The starting design is a 120-residue nanobody (VHH) that sits against a largely helical surface of Protein C10 from Euthyneura. All structures and binding outcomes here are computer predictions, not measurements.

Target sequence, possibly one domain of the protein: MMALGKSQFSLADCKVALREILDTYNVPENAARLEEARIASGNDMLKSMQNFFPLATQMQMQVIQRFGFLPDGEGLVQFTKAVRSYEEQDQDVRQLNDQLRSILIPSVNVPYPVSPTVNQNGVS

Starting binder: QLQLVESGGGLVQPGGSLRLSCAASGFIDSSDFMAWVRQPHGKGLEYIAQIDLRDGNTYYSDSVKGRFTISRDNAKNTLYLQMNSLKPEDTAMYYCAKSVLPFGFYFDYKGQGTQVTVSS

Computed backbone of the complex, before any changes:
């Protein structure tokens, strides 16, 4: 819940903010910086936290500041919580937030649990 | 307020297995991330595994890939860490954590920890 005295962050604001973040990532200079950081991070969780995530979240912070959130980690947490409250109510927000999450998550395949049994008779 | 309580730690032999549990009491958003992190004595925190609660996708550090499995039982509001092929270097305090952000850049909540000791 936003503290008394903060600007209201409406559903319309939420959609605009998410689009501006995504647009910011697509600016050619920014996209190049993010890609370089992603390559440097590879599939390593620790390197992503050190190289990619700070850069990507810094760009988010610049956008959310215009919507009344502090341009720091706490502001980013509050922005994320506000987005999630609208995500449950609005399909456009869900779609935009899905795009944002796909950018923030490394582009590696996550391990799937190996089934202890094969449900189909496989031919080797 | 959300509380996270880890359990299942203990003394185990090299090559052994152990299953950690993290019981959550309180609300967890279905879009949150949950993670296991560990801290060897006298060292910093090391990320080991994370699960995206929305789609169940999992992420592992290279140090545990293929040996550890993070999972969640939504019905019990419990996070698990199955640890196989344990090594002495896995000895650490293990913490369960929750974040609204991926990779736990900011944890909303972290538990008190459970000790895992891998020794002959």
């Amino acid at each position: 819940m936003m503290a008394l005295g903060k600007s209201q962050f409406s559903l319309a604001d939420c959609k605009v903010a998410l689009r501006e973040i995504l647009d910011t990532y697509n600016v050619p200079e920014n996209a190049a910086r993010l890609e370089e950081a992603r390559i440097a991070s590879g599939n390593d969780m620790l390197k992503s936290m050190q190289n990619f995530f700070p850069l990507a979240t810094q760009m988010q912070m610049q956008v959310i500041q215009r919507f009344g959130f502090l341009p720091d980690g706490e502001g980013l947490v509050q922005f994320t919580k506000a987005v999630r409250s609208y995500e449950e109510q609005d399909q456009d927000v869900r779609q935009l937030n899905d795009q944002l999450r796909s950018i923030l998550i490394p582009s590696v395949n996550v391990p799937y649990p190996v089934s202890p049994t094969v449900n189909q008779n496989g031919v080797s | 307020q959300l509380q996270l309580v880890e359990s299942g730690g203990g003394l185990v032999q090299p090559g052994g297995s152990l299953r950690l549990s993290c019981a959550a009491s309180g609300f967890i958003d279905s879009s949150d991330f949950m993670a296991w992190v560990r801290q060897p004595h006298g060292k910093g925190l090391e990320y080991i595994a994370q699960i995206d609660l929305r789609d169940g996708n999992t992420y592992y550090s290279d140090s545990v890939k293929g040996r550890f499995t993070i999972s969640r039982d939504n019905a019990k509001n419990t996070l698990y860490l199955q640890m196989n092929s344990l090594k002495p270097e896995d000895t650490a305090m293990y913490y369960c954590a929750k974040s609204v952000l991926p990779f736990g850049f900011y944890f909303d909540y972290k538990g008190q920890g459970t000790q895992v000791t891998v020794s002959s």

Numbering runs sequentially along each chain, not by an antibody scheme. The binder's V100, L101, P102, F103 and Y106 cover a mostly nonpolar target surface that includes M45, M49, F53, L76 and V77. Binder Y47 and Y59 also lie against target M45, and binder F33 against target R101 and I105. Salt bridges join binder D32 to target R84, binder D52 to target R101, and binder R54 to target E87 and D98.

Each design makes replacements in the template, meaning the best binder so far, and is compared with it.

## Design 1: positions 57 and 102

N to E at position 57, with P to N at position 102: probably a worse binder, by prediction. In the template, N57 has no steady partner, while P102 rests on target F53. The variant cannot be placed reliably, so its contacts are unknown. A polar amide may suit that aromatic neighbour less than a proline ring does. The template stays.

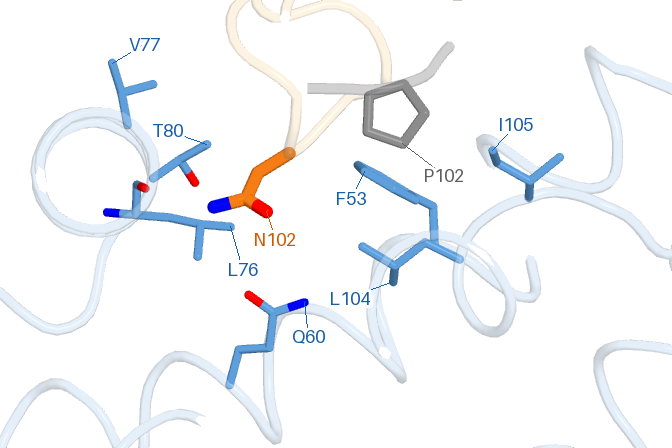
P to N at position 102, overlaid on the template's pose, with the old side chain gray, the new one orange and target residues, including F53 and I105, blue. These views use one predicted model apiece and draw its polar contacts as dashes; the text follows the consensus of the predictions, so the two can differ.

## Design 2: positions 33 and 57

Swapped into the template, F to E at position 33 and N to W at position 57 are predicted to impair binding severely. Binder F33 lies against target R101 and I105, and glutamate puts a charge where that ring sits. Tryptophan adds bulk at a position with no stable contact. Without a trustworthy pose, either could be responsible, and neither is kept.

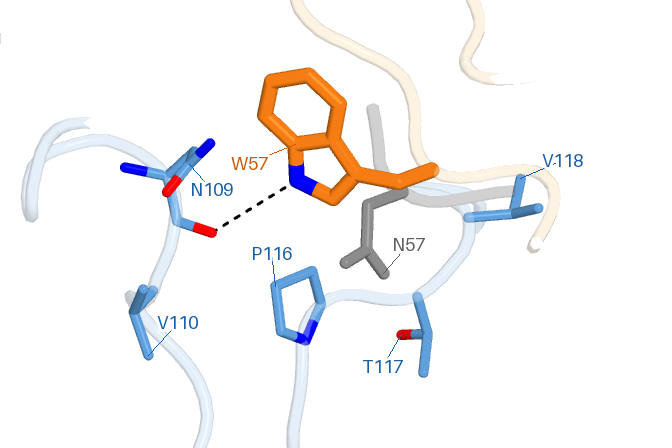
N to W at position 57, with target N109, V110 and P116.

## Design 3: positions 59 and 108

The predicted outcome of Y to L at position 59 and D to P at position 108 is a loss of target engagement. In the template, Y59 covers target M45 and I105, while D108 only grazes target V77 and K81. The new pose is uncertain, but leucine may reach less of that surface, or proline may distort the binder's loop. Both are dropped.

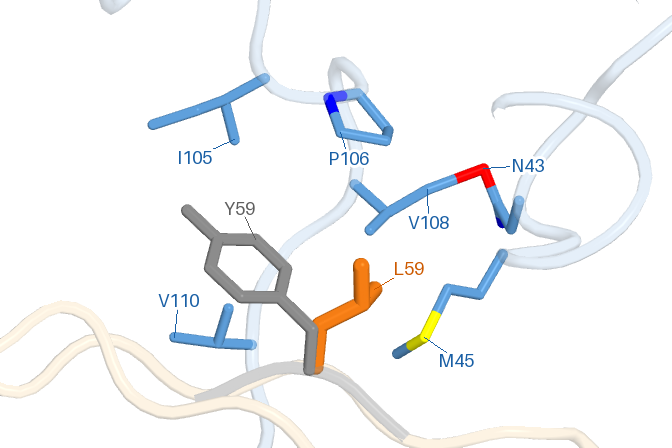
Y to L at position 59, overlaid on the template's pose, with target M45, I105 and P106.

## Design 4: positions 29 and 106

D to Y at position 29, with Y to R at position 106: probably a better binder, as modelled. Binder Y29 rests against target R84, which the aspartate only brushes. Binder R106 lies on target G73 and V77, as the tyrosine does. The pose shifts, giving binder S31 a hydrogen bond to target E87 and parting binder V100 from target R84. The credit cannot be divided, and both replacements enter the template.

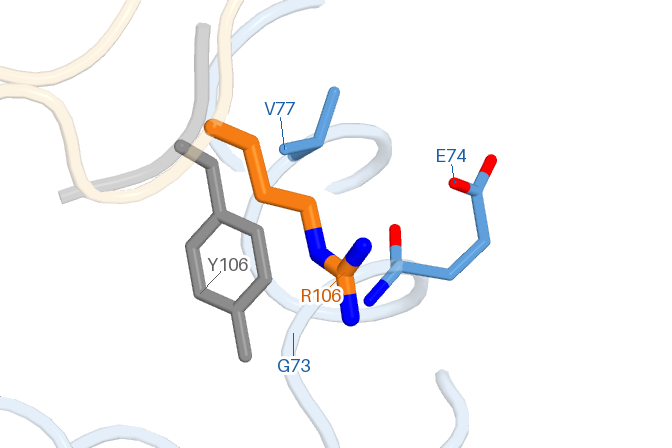
Y to R at position 106, with target G73, E74 and V77.

## Design 5: positions 33 and 54

Introduced into the template, F to Q at position 33 and R to Q at position 54 sharply impair computed binding. Binder Q33 hardly reaches target R101 and I105, which the ring covers. Position 54 trades salt bridges with target E87 and D98 for a hydrogen bond to D98. As the pose moves, binder R106 leaves target G73 and V77 and pairs with target E74. Lost packing and lost charge pairing may both contribute. The template is unchanged.

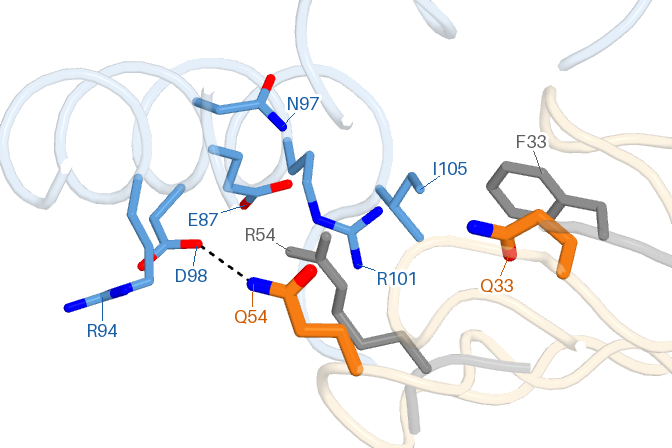
R to Q at position 54 and F to Q at position 33, with target E87, D98, R101 and I105.

## Design 6: positions 31 and 104

For engagement of the target, the expected outcome of S to R at position 31 and G to T at position 104 is an improvement. Where serine hydrogen-bonds to target E87, the longer, charged arginine forms salt bridges with target E87 and D98, despite approaching the target's positive R94 and R101. Position 104 has no steady contact before or after.

In the shifted pose, binder Y29 gains a hydrogen bond to target E87, binder R54 loses its bridge there, and binder F105 leaves target F53 and G73. The new charge pairs may help, though threonine could also act through loop shape. Both are carried forward.

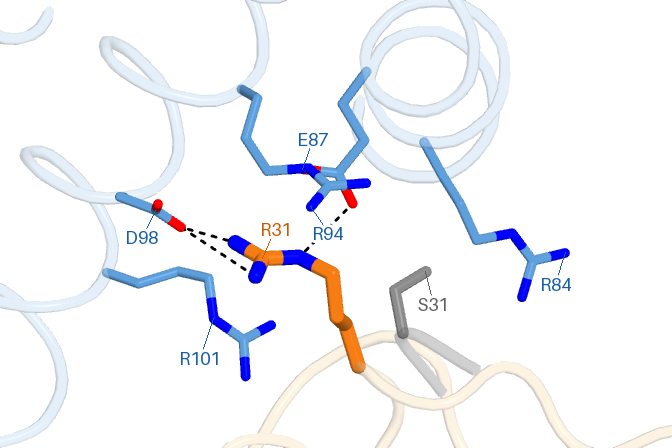
S to R at position 31, with target E87, R94, D98 and R101.

## Design 7: positions 32 and 57

D to T at position 32, with N to Q at position 57: predicted to be a much worse binder. Threonine gives up the salt bridge to target R84 and finds no other steady partner. Position 57 exchanges packing on target V108 for a hydrogen bond to the backbone of target P106, and binder R31 loses its backbone hydrogen bond to target R101. The missing negative charge is a plausible cause. The template stands.

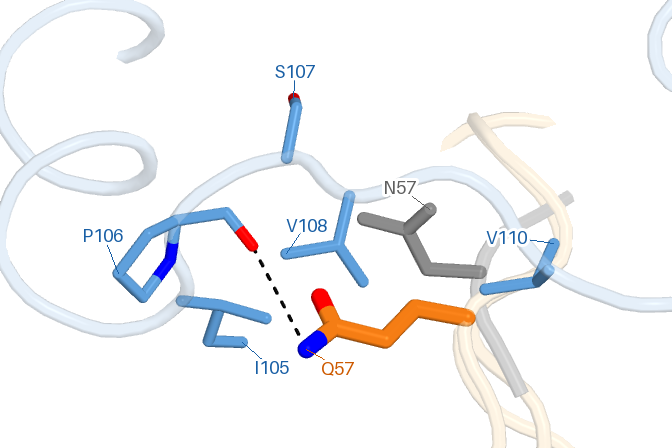
N to Q at position 57, with target P106 and V108.

## Design 8: positions 58 and 102

Placed in the template, T to Y at position 58 and P to Y at position 102 greatly weaken modelled binding. Position 58 goes from no steady contact to skimming target V108, V114 and Q120. Binder Y102 meets target F53 and I105, just as proline does. The pose shifts, taking binder Y59 off target M45 and bringing binder K65 onto target Y112. These contacts hardly explain so large a loss, but proline's hold on the backbone may matter. Neither replacement is kept.

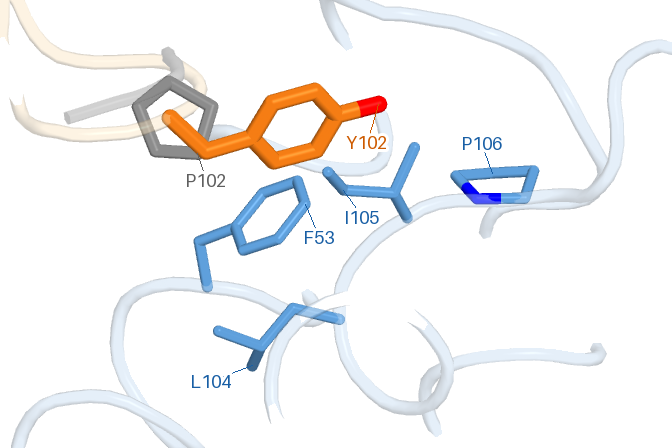
P to Y at position 102, with target F53 and I105.

## Design 9: positions 29 and 57

The computed outcome of Y to D at position 29 and N to S at position 57 is improved engagement. Binder Y29 lies across target R84, E87 and E88, whereas the restored aspartate forms a salt bridge with R84. The small serine loosens position 57's contact with target V108. Binder R31 moves onto target R84, losing its bridge to target D98 but escaping the like charge of target R94.

Opposite replacements at position 29 have now each accompanied a predicted gain, so its preference may depend on context, or the partner replacements may matter more. This design becomes the template.

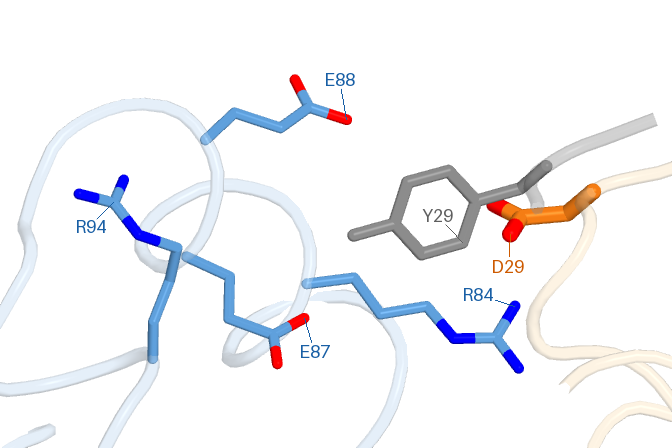
Y to D at position 29, with target R84, E87 and E88.

## Design 10: positions 54 and 102

R to P at position 54, with P to V at position 102: expected to be a far worse binder. Binder R54 rests against target R101 despite their like charges, and proline loses that contact. Binder V102 keeps target F53 but not I105, and the bridge from binder D29 to target R84 breaks as the pose moves. Adding a proline to one loop and removing it from another could reshape both. The template stays.

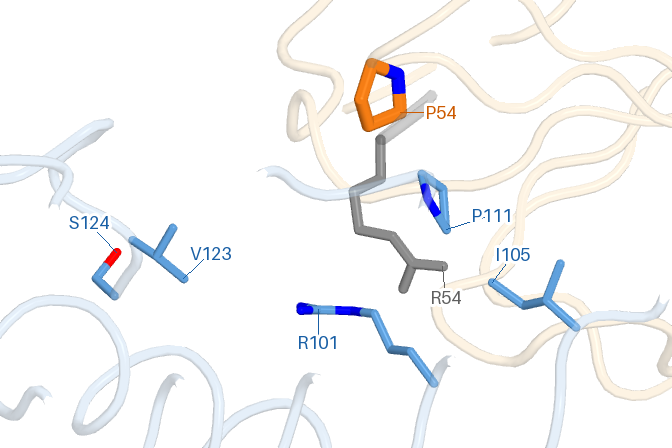
R to P at position 54, with target R101 and I105.

## Design 11: positions 31 and 101

Swapped into the template, R to Q at position 31 and L to W at position 101 strongly impair predicted binding. Glutamine replaces salt bridges to target E87 and E88 with hydrogen bonds to target E87 and N97. Tryptophan keeps leucine's partners, target L76 and V77, adds target F53, Q60, T80 and L104, and makes hydrogen bonds too. Broader contact need not mean a better fit: the large ring may crowd the site, or the lost charge may count. Both are dropped.

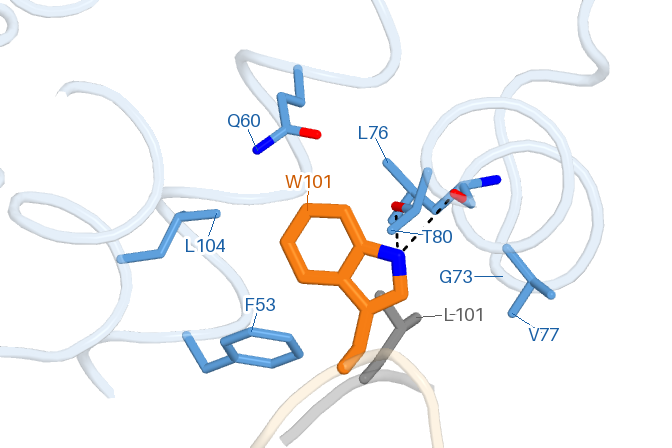
L to W at position 101, with target F53, L76, V77 and T80.

## Design 12: positions 32 and 54

The modelled outcome of D to N at position 32 and R to Y at position 54 is a large loss of engagement. Asparagine is close to aspartate in shape but neutral, and the salt bridge to target R84 fades to a glancing contact. Tyrosine preserves arginine's packing on target R101. In the altered pose, binder R106 also loses its bridge to target E74. As in design 7, the charge at position 32 is a reasonable suspect. The template is unchanged.

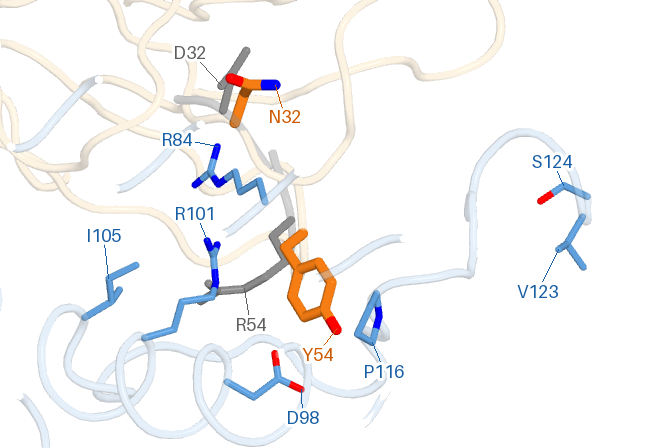
R to Y at position 54 and D to N at position 32, with target R84 and R101.

## Design 13: positions 29 and 102

D to T at position 29, with P to G at position 102: probably a much worse binder, by computation. Threonine cannot keep the salt bridge to target R84. Glycine only grazes target F53, where proline covers both F53 and I105, and it may leave the loop floppier. A new bridge from binder D108 to target K81 apparently does not compensate. Neither replacement is retained.

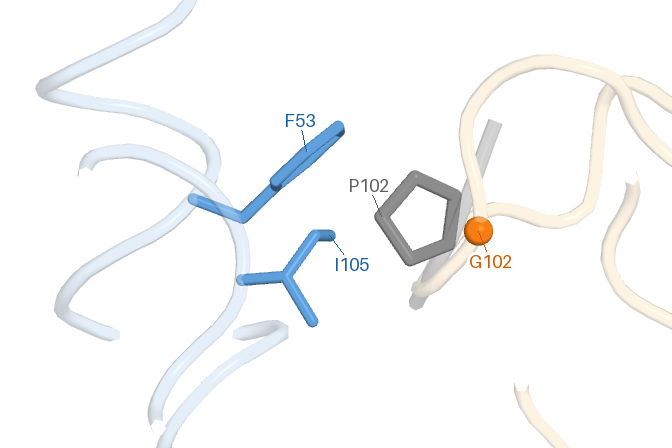
P to G at position 102, with target F53 and I105.

## Design 14: positions 31 and 52

Introduced into the template, R to S at position 31 and D to P at position 52 leave predicted binding about the same. Serine loses the bridges to target E87 and E88 but retains the packing and backbone hydrogen bond with target R84. Position 52 only brushes target I105 either way. The shifted pose adds a bridge from binder K65 to target D44, so the arginine's bridges may be dispensable here, or their loss offset. The template stands.

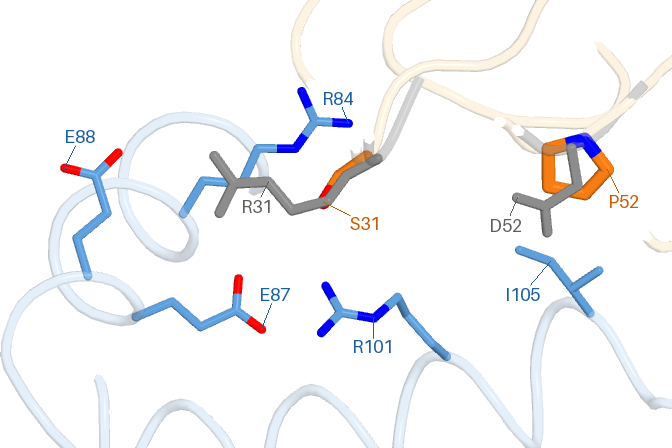
R to S at position 31 and D to P at position 52, with target R84, E87, E88 and I105.

## Design 15: positions 32 and 106

For target engagement, the predicted outcome of D to F at position 32 and R to L at position 106 is a steep loss. Phenylalanine scarcely meets target R84, aspartate's salt-bridge partner. Leucine stays against target G73 but loses arginine's packing and bridge with target E74. Nonpolar side chains seem poor substitutes for these charge pairs, and both are dropped.

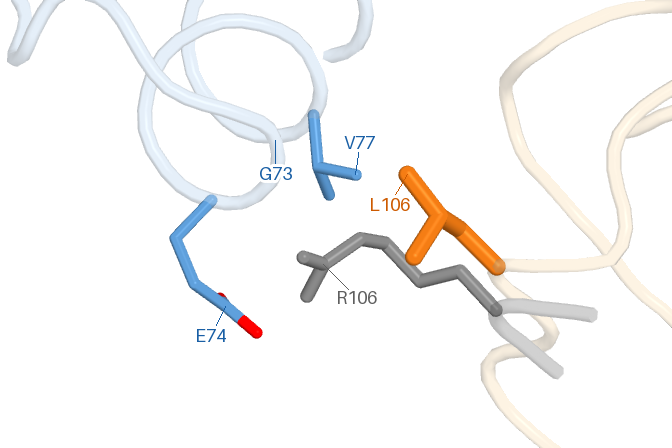
R to L at position 106, with target G73, E74 and V77.

## Design 16: positions 29 and 106

D to S at position 29, with R to L at position 106: probably a worse binder, as modelled. Their respective bridges to target R84 and E74 disappear, although leucine lies against target G73 and V77. The drop is smaller than in design 15, which shares the leucine, suggesting that serine at position 29 costs less than phenylalanine at position 32. The template stays.

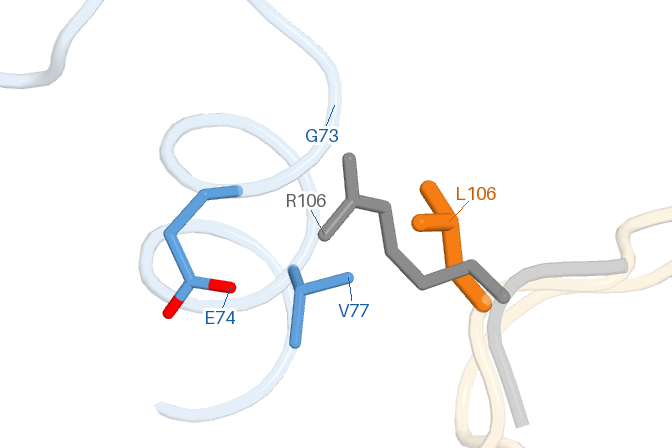
R to L at position 106, shown beside target G73, E74 and V77.

## Design 17: positions 33 and 103

Placed in the template, F to L at position 33 and F to V at position 103 are expected to impair binding severely. Binder F33 rests on target I105, and binder F103 on target S48, M49 and F53. No dependable pose emerges, but since both new side chains are hydrophobic, size or aromatic shape may matter at one or both sites. Neither is kept.

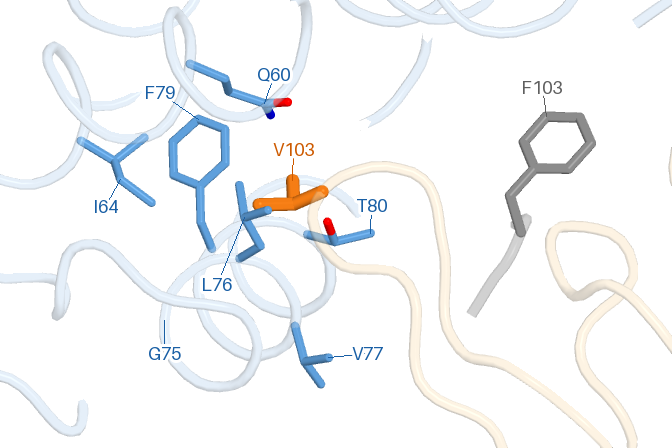
F to V at position 103, overlaid on the template's pose, with target Q60, L76, V77 and T80.

## The best design

Design 9 ranks highest, with a confidently modelled interface and far better predicted binding than the start. It carries S to R at position 31, N to S at position 57, G to T at position 104 and Y to R at position 106.

Final binder: QLQLVESGGGLVQPGGSLRLSCAASGFIDSRDFMAWVRQPHGKGLEYIAQIDLRDGSTYYSDSVKGRFTISRDNAKNTLYLQMNSLKPEDTAMYYCAKSVLPFTFRFDYKGQGTQVTVSS

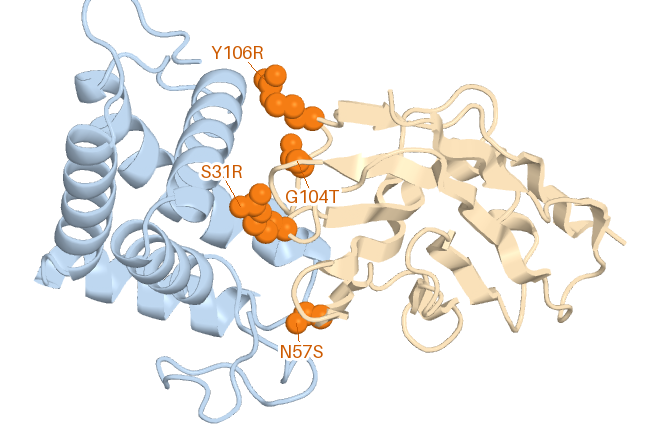
The final complex, with the target pale blue, the binder pale orange and the side chains that differ from the start as orange spheres.

## What this target wants from a binder

Because replacements come in pairs, preferences at single positions are inferences. The predictions favor a close-fitting nonpolar core: binder V100 and L101 on the target helix bearing L76, V77 and T80, binder P102 on target F53 and I105, and phenylalanines at binder positions 33 and 103. The binder's aromatic Y47, Y59 and F105 complete the cover over target M45 and M49.

Around that core, they favor complementary charges, most consistently aspartate at binder position 32 facing target R84. Binder D29 shares that partner, and binder R106 pairs with target E74. Binder R54 is worth retaining, while position 31 appears to accept arginine or serine. A small serine seems to suit position 57, and contacts give no clear role to binder T104.

The predictions argue against neutralizing position 32, replacing the proline at position 102 or removing the rings at positions 33 and 103, since every design that does so ranks lower. They also give no support to adding bulk at position 101 merely to touch more of the target.